Minibinder designs against ribosomal protein S17

The surface covered by the binder on ribosomal protein S17 from Sordariomycetes consisted of beta strands and neighbouring loops, with a mixture of aliphatic, aromatic and charged side chains. All structures and binding outcomes described here were computed predictions, with no experimental measurements behind them.

Target sequence: MSSPVAKAARRVTHELHGVVVSAGLMDKTVKVRVGGQKWNKIVNKWFADPKHYLVHDPNSSLRTGDVVSIVPGWPTSQHKRHVVKRIIAPYGTPTAERPPVPTLGQRIADYEAKKAKKDERRAARRQEEENQRLEEKRLENEKKEAKRKAWEEAQQKRKPQTLASDVD

Starting binder sequence: QSEEERRRIEEIIEWLQDNLAYVLQKTGSPEALEVLRLYSRMSYEERMRVARRMLEGEGPESPEDFIRKTLEYIREVLS

Backbone model:
């Protein structure tokens, strides 16, 4: 029978518990310290080399000192690979007085809405760029046509009407 | 002496919170969760008293021992 400690160790790669060490310095982002296990002989305490994570806090629910649960982000970003799952133990302000931590479903819906808006803006930009390119082509063609006409008019002025003798 | 003791106490305050969270993560213990929540609601002065008791006592020998001692000290401070 595996011990409860062994089962918990297998979960570390997915859900982590840590302490918020800075909040409010970056928009909707907190830094979370996740301690490990290492006995410190000077003060008779356990923690490993602490690791720091940048954690997405979509509704700015977290405060410095909170103990939180974090999970890998959905969707994963290059710089923020984790998101807050829940507040385990709030520091100071009770959870009920704070913006709620969004559920997984709420995070997915928000991501899809933001992606749709981003895709719309990208499509509009591409359309505007294509419109500008077409207008530049139209103007270039007008210039070429004006030059052709000017050249043709200049040629007609150099050709006197030698057929004016047709009378008759 | 007093300044060095204060620094040690402050280190233990942080250590307690970190390790309560760590034990909860590793074990899922309902007792660990209860102790963590009690500790997190305590004022700074109360946390200092818990930390002083932890410094004066023998270090915990196991996660279960750590939880039991922390709860004992919290109850002493809150009584």
């Amino acid at each position: 029978m595996s011990s409860p400690v062994a089962k918990a160790a297998r979960r570390v790669t997915h859900e982590l518990h840590g302490v918020v060490v800075s909040a409010g310095l970056m928009d909707k982002t907190v830094k979370v310290r996740v301690g490990g296990q290492k006995w410190n002989k000077i003060v008779n305490k356990w923690f490993a080399d602490p690791k720091h994570y940048l954690v997405h806090d979509p509704n700015s629910s977290l405060r410095t000192g909170d103990v939180v649960s974090i999970v890998p982000g959905w969707p994963t970003s290059q710089h923020k690979r984790h998101v807050v799952k829940r507040i385990i133990a709030p520091y100071g302000t009770p959870t009920a007085e704070r913006p709620p931590v969004p559920t997984l479903g709420q995070r997915i819906a928000d991501y899809e809405a933001k992606k749709a808006k981003k895709d719309e803006r990208r499509a509009a930009r591409r359309q505007e760029e294509e419109n500008q390119r077409l207008e530049e082509k139209r103007l270039e063609n007008e210039k070429k046509e004006a030059k052709r006409k000017a050249w043709e008019e200049a040629q007609q002025k150099r050709k006197p009407q030698t057929l004016a003798s047709d009378v008759d | 002496q007093s300044e060095e003791e204060r620094r040690r106490i402050e280190e233990i305050i942080e250590w307690l919170q970190d390790n309560l969270a760590y034990v909860l993560q590793k074990t899922g213990s309902p007792e660990a969760l209860e102790v963590l929540r009690l500790y997190s609601r305590m004022s700074y002065e109360e946390r200092m008293r818990v930390a002083r008791r932890m410094l004066e006592g023998e270090g915990p020998e196991s996660p279960e021992d750590f939880i039991r001692k922390t709860l004992e000290y919290i109850r002493e401070v809150l009584s």

The starting binder was a helical miniprotein of 79 residues that could not be placed reliably on the target. A script chose the substitutions and applied them to the parent sequence, meaning the best design up to that point.

1. Against the parent sequence, A21Q was predicted to give a poorer binder. It replaced a methyl group in binder helix 1 with a longer, polar amide. Neither version had a dependable pose, so contacts could not explain the loss, and Ala21 stayed.

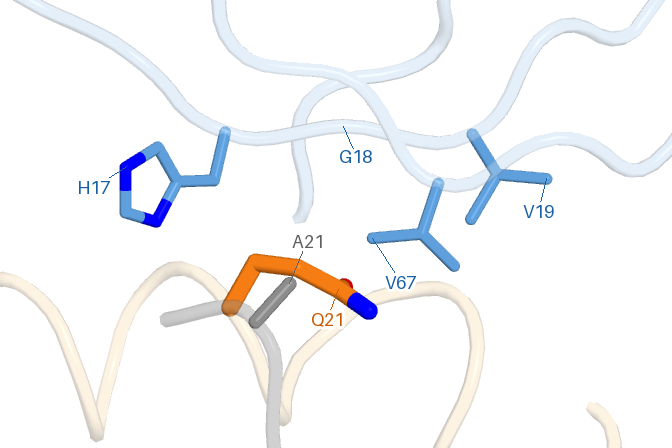
A21Q is shown with the old side chain in gray, the new one in orange, and target His17, Gly18, Val19 and Val67 in blue. Dashes in these pictures mark polar contacts in a single prediction; only those that persist from model to model count as bonds in the text.

2. The L36F/E61K design was compared with the parent sequence, and its predicted binding was judged worse. It put an aromatic ring in binder helix 2 and reversed a loop charge. With the placement still uncertain, neither substitution could be singled out, and both were dropped.

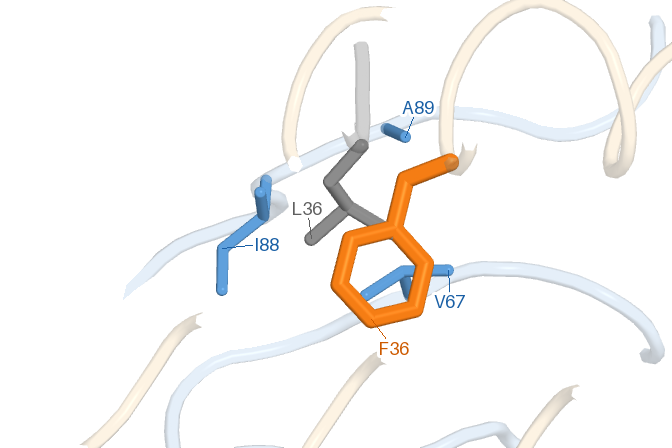
L36F is shown with target Val67, Ile88 and Ala89.

3. Following A21L/L33M, the modelled complex showed impaired binding, and the pair was discarded. Again no trustworthy pose emerged. Both polar and hydrophobic enlargements of binder Ala21 had now accompanied losses, suggesting limited room there, although Met33 in helix 2 could also have contributed.

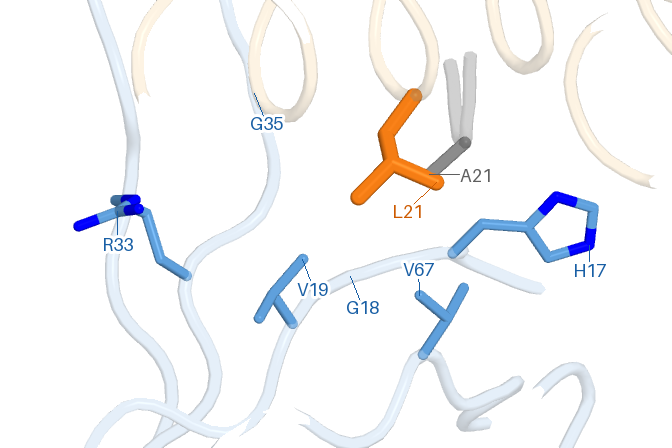
A21L is shown among target residues including His17, Val19, Arg33 and Val67.

4. By the model's reckoning, L24V/S62D made a weaker binder than the parent sequence. It shortened a hydrophobic side chain in binder helix 1 and added a negative charge to a loop. There was no settled interface to interpret, and the parent sequence stood.

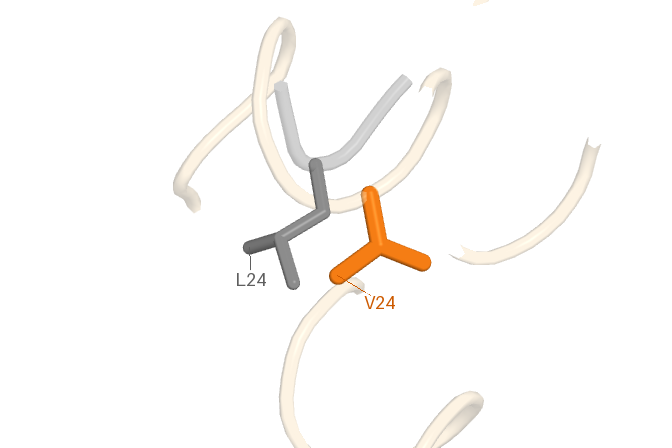
L24V is shown with the old binder laid onto the new pose and no target residue near enough to draw.

5. With P63N, the predicted complex seemed far more tightly bound, and this design became the parent sequence. The binder now took a definite position, yet its Asn63, in helix 4, made no lasting contact with the target. Proline restricts the backbone and lacks an amide hydrogen, so replacing it may have helped indirectly by letting the helices settle differently.

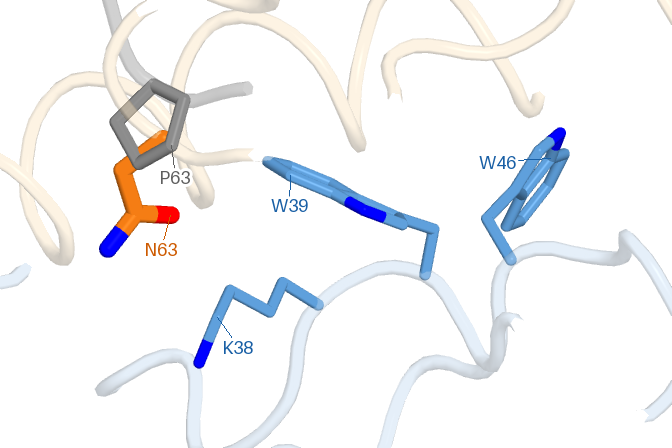
P63N is shown with target Lys38, Trp39 and Trp46.

6. Predicted binding under E56S/G59W was improved, and both substitutions were carried forward. Gly59, in a binder loop, had made no persistent contact, whereas Trp59 lay against target Trp46, and the pose shifted. Binder position 56, in helix 3, engaged nothing consistently in either form. Aromatic packing was a plausible source of the gain, but it was not tested apart from Ser56.

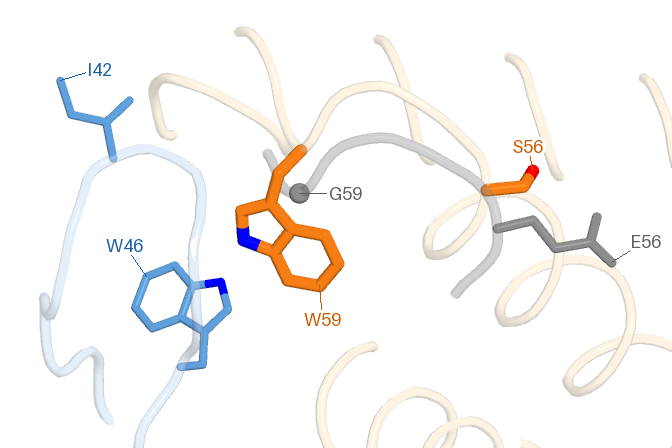
E56S/G59W is shown with target Ile42 and Trp46.

7. I12F/W59E was predicted to give a better binder, which became the parent sequence. Binder position 59 traded its contact with target Trp46 for packing against Lys41, whose charge complemented the new glutamate. Position 12 had no regular target partner before or after, but other residues of binder helix 1 gained contacts: Trp15 and Asn19 with target Gly36, and Asp18 with target Gly35. Binder Tyr22 lost its contact with Gly36. Glycines leave backbone exposed for close approach, so the helix may have seated more snugly, though neither substitution could be credited alone.

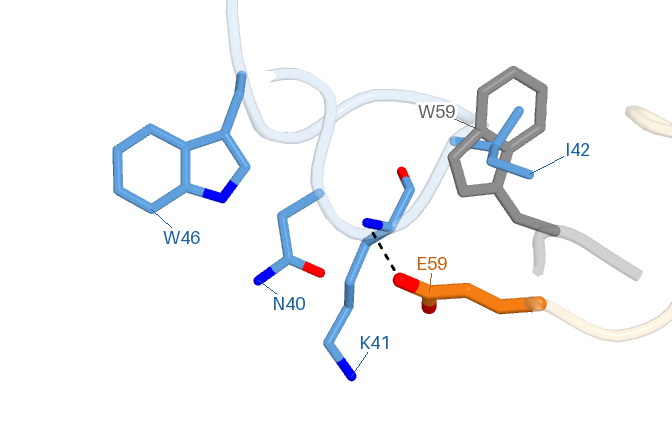
W59E is shown with target Asn40, Lys41, Ile42 and Trp46.

8. When Q25V/S40F was set against the parent sequence, its computed binding was judged far worse, and it was dropped. Binder Gln25, in helix 1, had packed against target Leu16 and His17 and hydrogen bonded with His17. Binder Ser40, in helix 2, had only grazed target Val67, Ala89 and Tyr91. The new design had no reliable pose. Valine cannot form side-chain hydrogen bonds, and phenylalanine may have crowded the interface, so either could have been responsible.

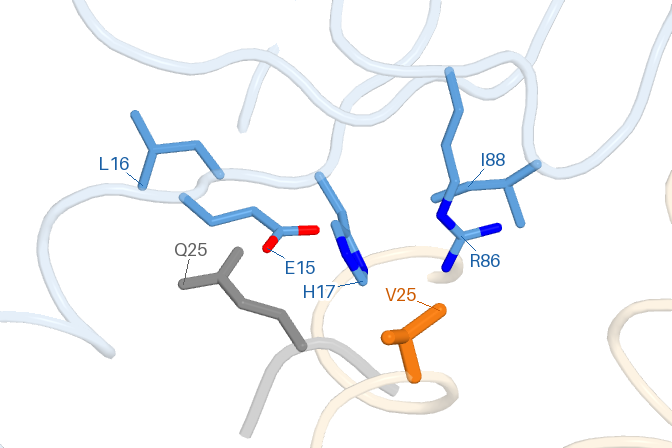
Q25V is shown laid onto the earlier design's pose, with target Glu15, Leu16, His17, Arg86 and Ile88.

9. After R37F/P60V, the modelled complex showed impaired binding, and neither substitution was kept. Binder Arg37, in helix 2, had hydrogen bonded to the backbone of target Ile88 despite lying near the positive charge of target Arg86. Phe37 rested against target Ala89 instead. The lost bond may have outweighed any relief from repulsion. Binder loop position 60 held no stable contact either way, but removing its proline could also have mattered.

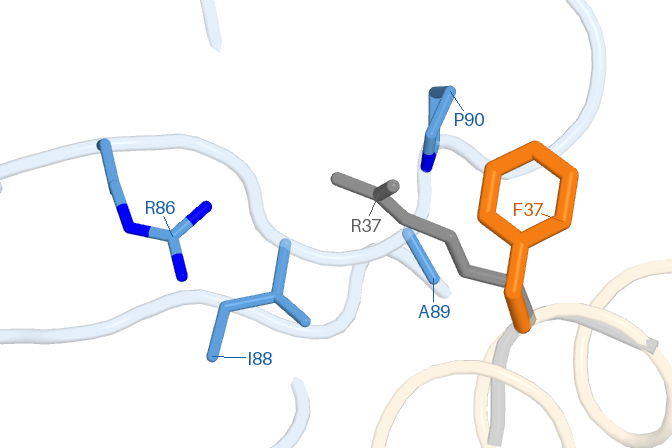
R37F is shown with target Arg86, Ile88, Ala89 and Pro90.

10. The model rated Y22N/Q25H a far weaker binder than the parent sequence, which was retained. In binder helix 1, Tyr22 had packed against target Gln37 while Gln25 held target Leu16 and His17. Afterwards the binder could not be positioned with confidence. Asparagine offers less packing surface than tyrosine, and histidine may have failed to reproduce glutamine's hydrogen-bond geometry, but the effects were not separated.

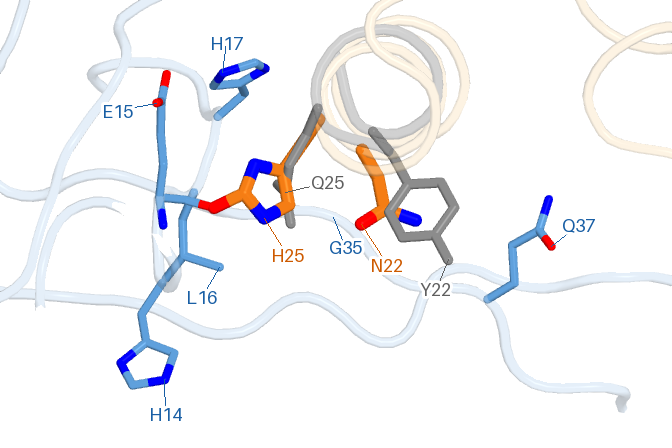
Y22N/Q25H is shown among target residues including Leu16, His17, Gly35 and Gln37.

11. With E59K, the predicted complex seemed about as tightly bound as before, so Glu59 stayed. This binder loop residue left target Lys41 and packed against Trp39 and Trp46, aromatic partners that suit lysine's long, positively charged side chain. Tolerance of a charge reversal suggested that the position had alternative ways to meet the target loop.

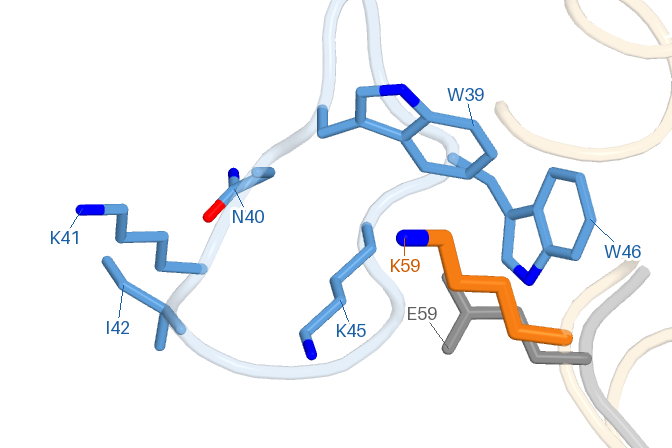
E59K is shown among target residues including Trp39, Lys41 and Trp46.

12. Under F12A/R37K, predicted binding was impaired, and the pair was set aside. Binder Lys37 kept the positive charge but lost the hydrogen bond to the backbone of target Ile88, merely brushing that residue and Ala89. Binder Ala12, like Phe12, had no sustained target contact. However, binder Trp15 and Asn19 lost their packing against target Gly36, and Asn19 lost its bond to the backbone of target Gln37. Arginine's reach, support for helix 1 from a bulky residue 12, or both may have been needed.

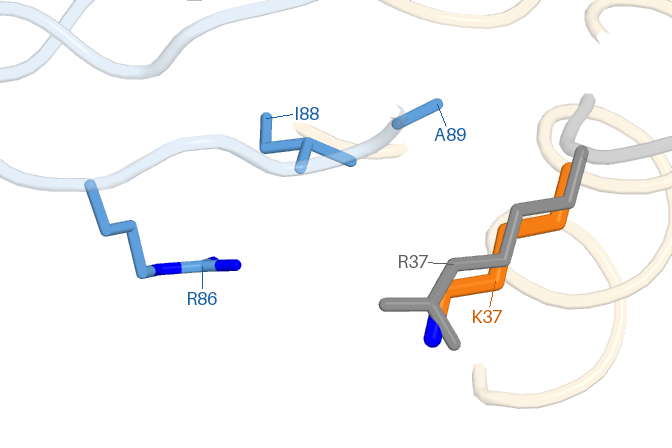
R37K is shown with target Arg86, Ile88 and Ala89.

13. F12M was predicted to leave binding essentially unchanged, and Phe12 was retained. Neither side chain engaged the target steadily from this site in binder helix 1. An aromatic ring therefore appeared unnecessary, at least when another large hydrophobic residue took its place.

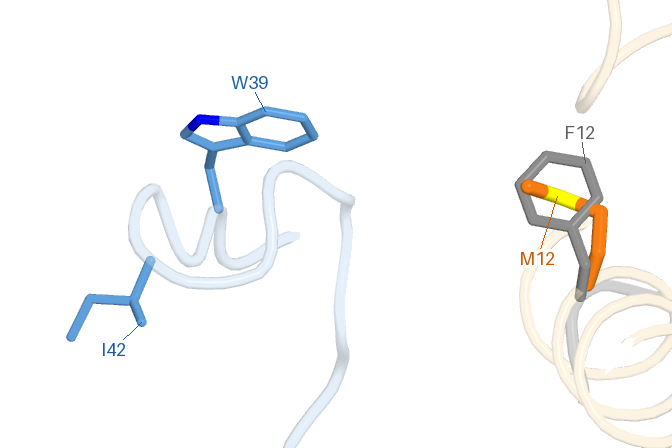
F12M is shown with target Trp39 and Ile42.

14. The Q25N/L55Y design was judged far worse than the parent sequence in computed binding and was not kept. Binder Asn25 still packed against target Leu16 and His17 and hydrogen bonded to His17, though no longer through its own backbone. Tyr55, in binder helix 3, skimmed target Val43, whereas Leu55 had lacked a regular partner. The pose shifted: binder Leu33 reached target Ile88, but binder Glu14 and Asp18 stopped packing against target Arg33, and binder Trp15 left target Gly36. The shorter amide may have held His17 at the cost of displacing helix 1, although Tyr55 could also have driven the movement.

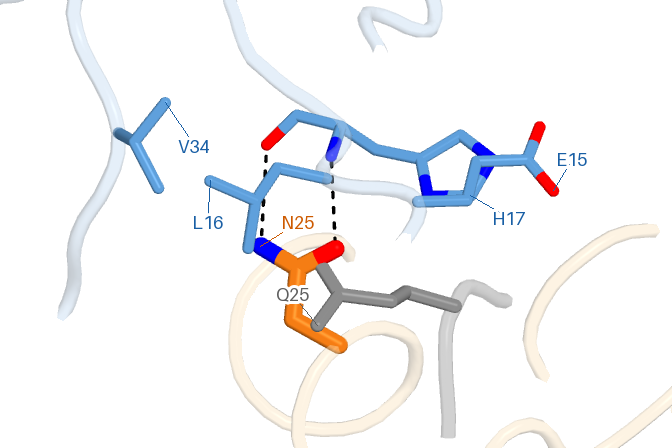
Q25N is shown with target Glu15, Leu16, His17 and Val34.

15. Following L36I, the modelled complex showed much the same binding, and Leu36 remained. Both isomers packed from binder helix 2 against target Val67, suggesting that this hydrophobic contact tolerated a change in branching.

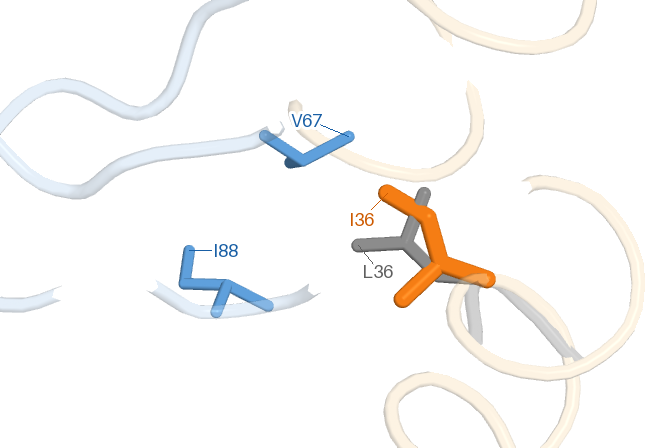
L36I is shown with target Val67 and Ile88.

16. By the model's estimate, S29N/E59F was about as good a binder as the parent sequence and did not replace it. Binder Phe59 packed against target Trp39 instead of Lys41, while binder loop position 29 made no consistent contact in either form. One loop contact seemed again to have compensated for another.

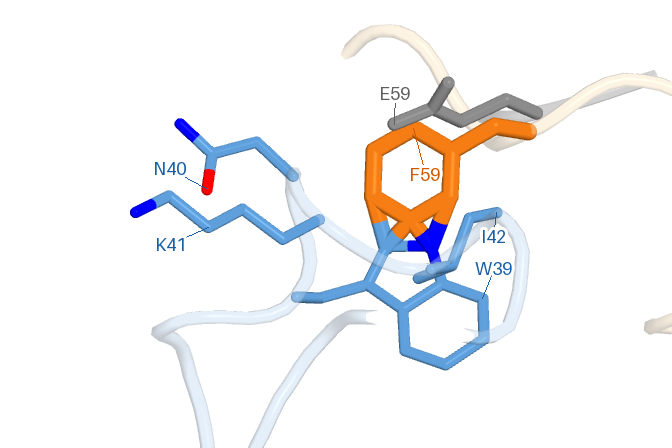
E59F is shown with target Trp39, Asn40, Lys41 and Ile42.

Design 7 was the best overall. It carried I12F/E56S/G59E/P63N relative to the starting binder and was predicted to bind far better.

Final binder sequence: QSEEERRRIEEFIEWLQDNLAYVLQKTGSPEALEVLRLYSRMSYEERMRVARRMLSGEEPESNEDFIRKTLEYIREVLS

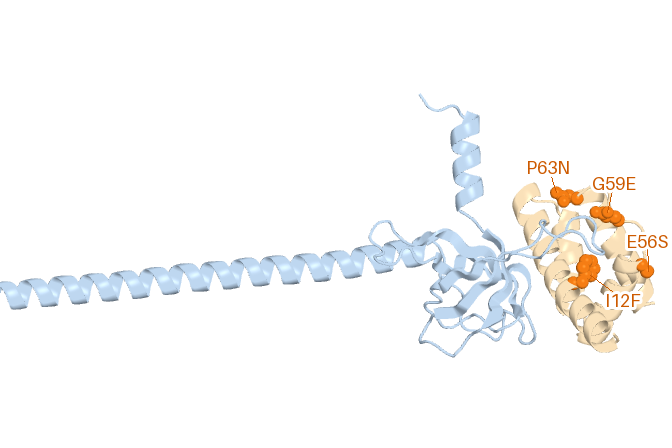
The whole final complex is shown with the target in pale blue, the binder in pale orange, and side chains that differ from the start as orange spheres.

The predictions favored an interface carried mainly by binder helix 1. Its acidic Glu14 and Asp18 formed salt bridges with target Arg33, its Trp15 covered target Gly36 and Trp39, and its Asn19 and Tyr22 met target Gln37 through hydrogen bonding and packing, respectively. Binder Gln17 lay against target Val19 and Val67, and binder Leu24 against target His17 and Ile88. None of these residues was varied alone. Beside target His17, the preferred binder residues were a small Ala21 and a hydrogen-bonding Gln25. In helix 2, the models favored leucine or isoleucine at 36 against target Val67, and arginine at 37 to reach the backbone of target Ile88.

Elsewhere in the binder, the predictions accepted glutamate, lysine or phenylalanine at 59 and phenylalanine or methionine at 12, and strongly preferred asparagine to proline at 63. They argued against enlarging Ala21, replacing Arg37 and especially replacing Gln25, although the evidence for those last two came only from paired substitutions.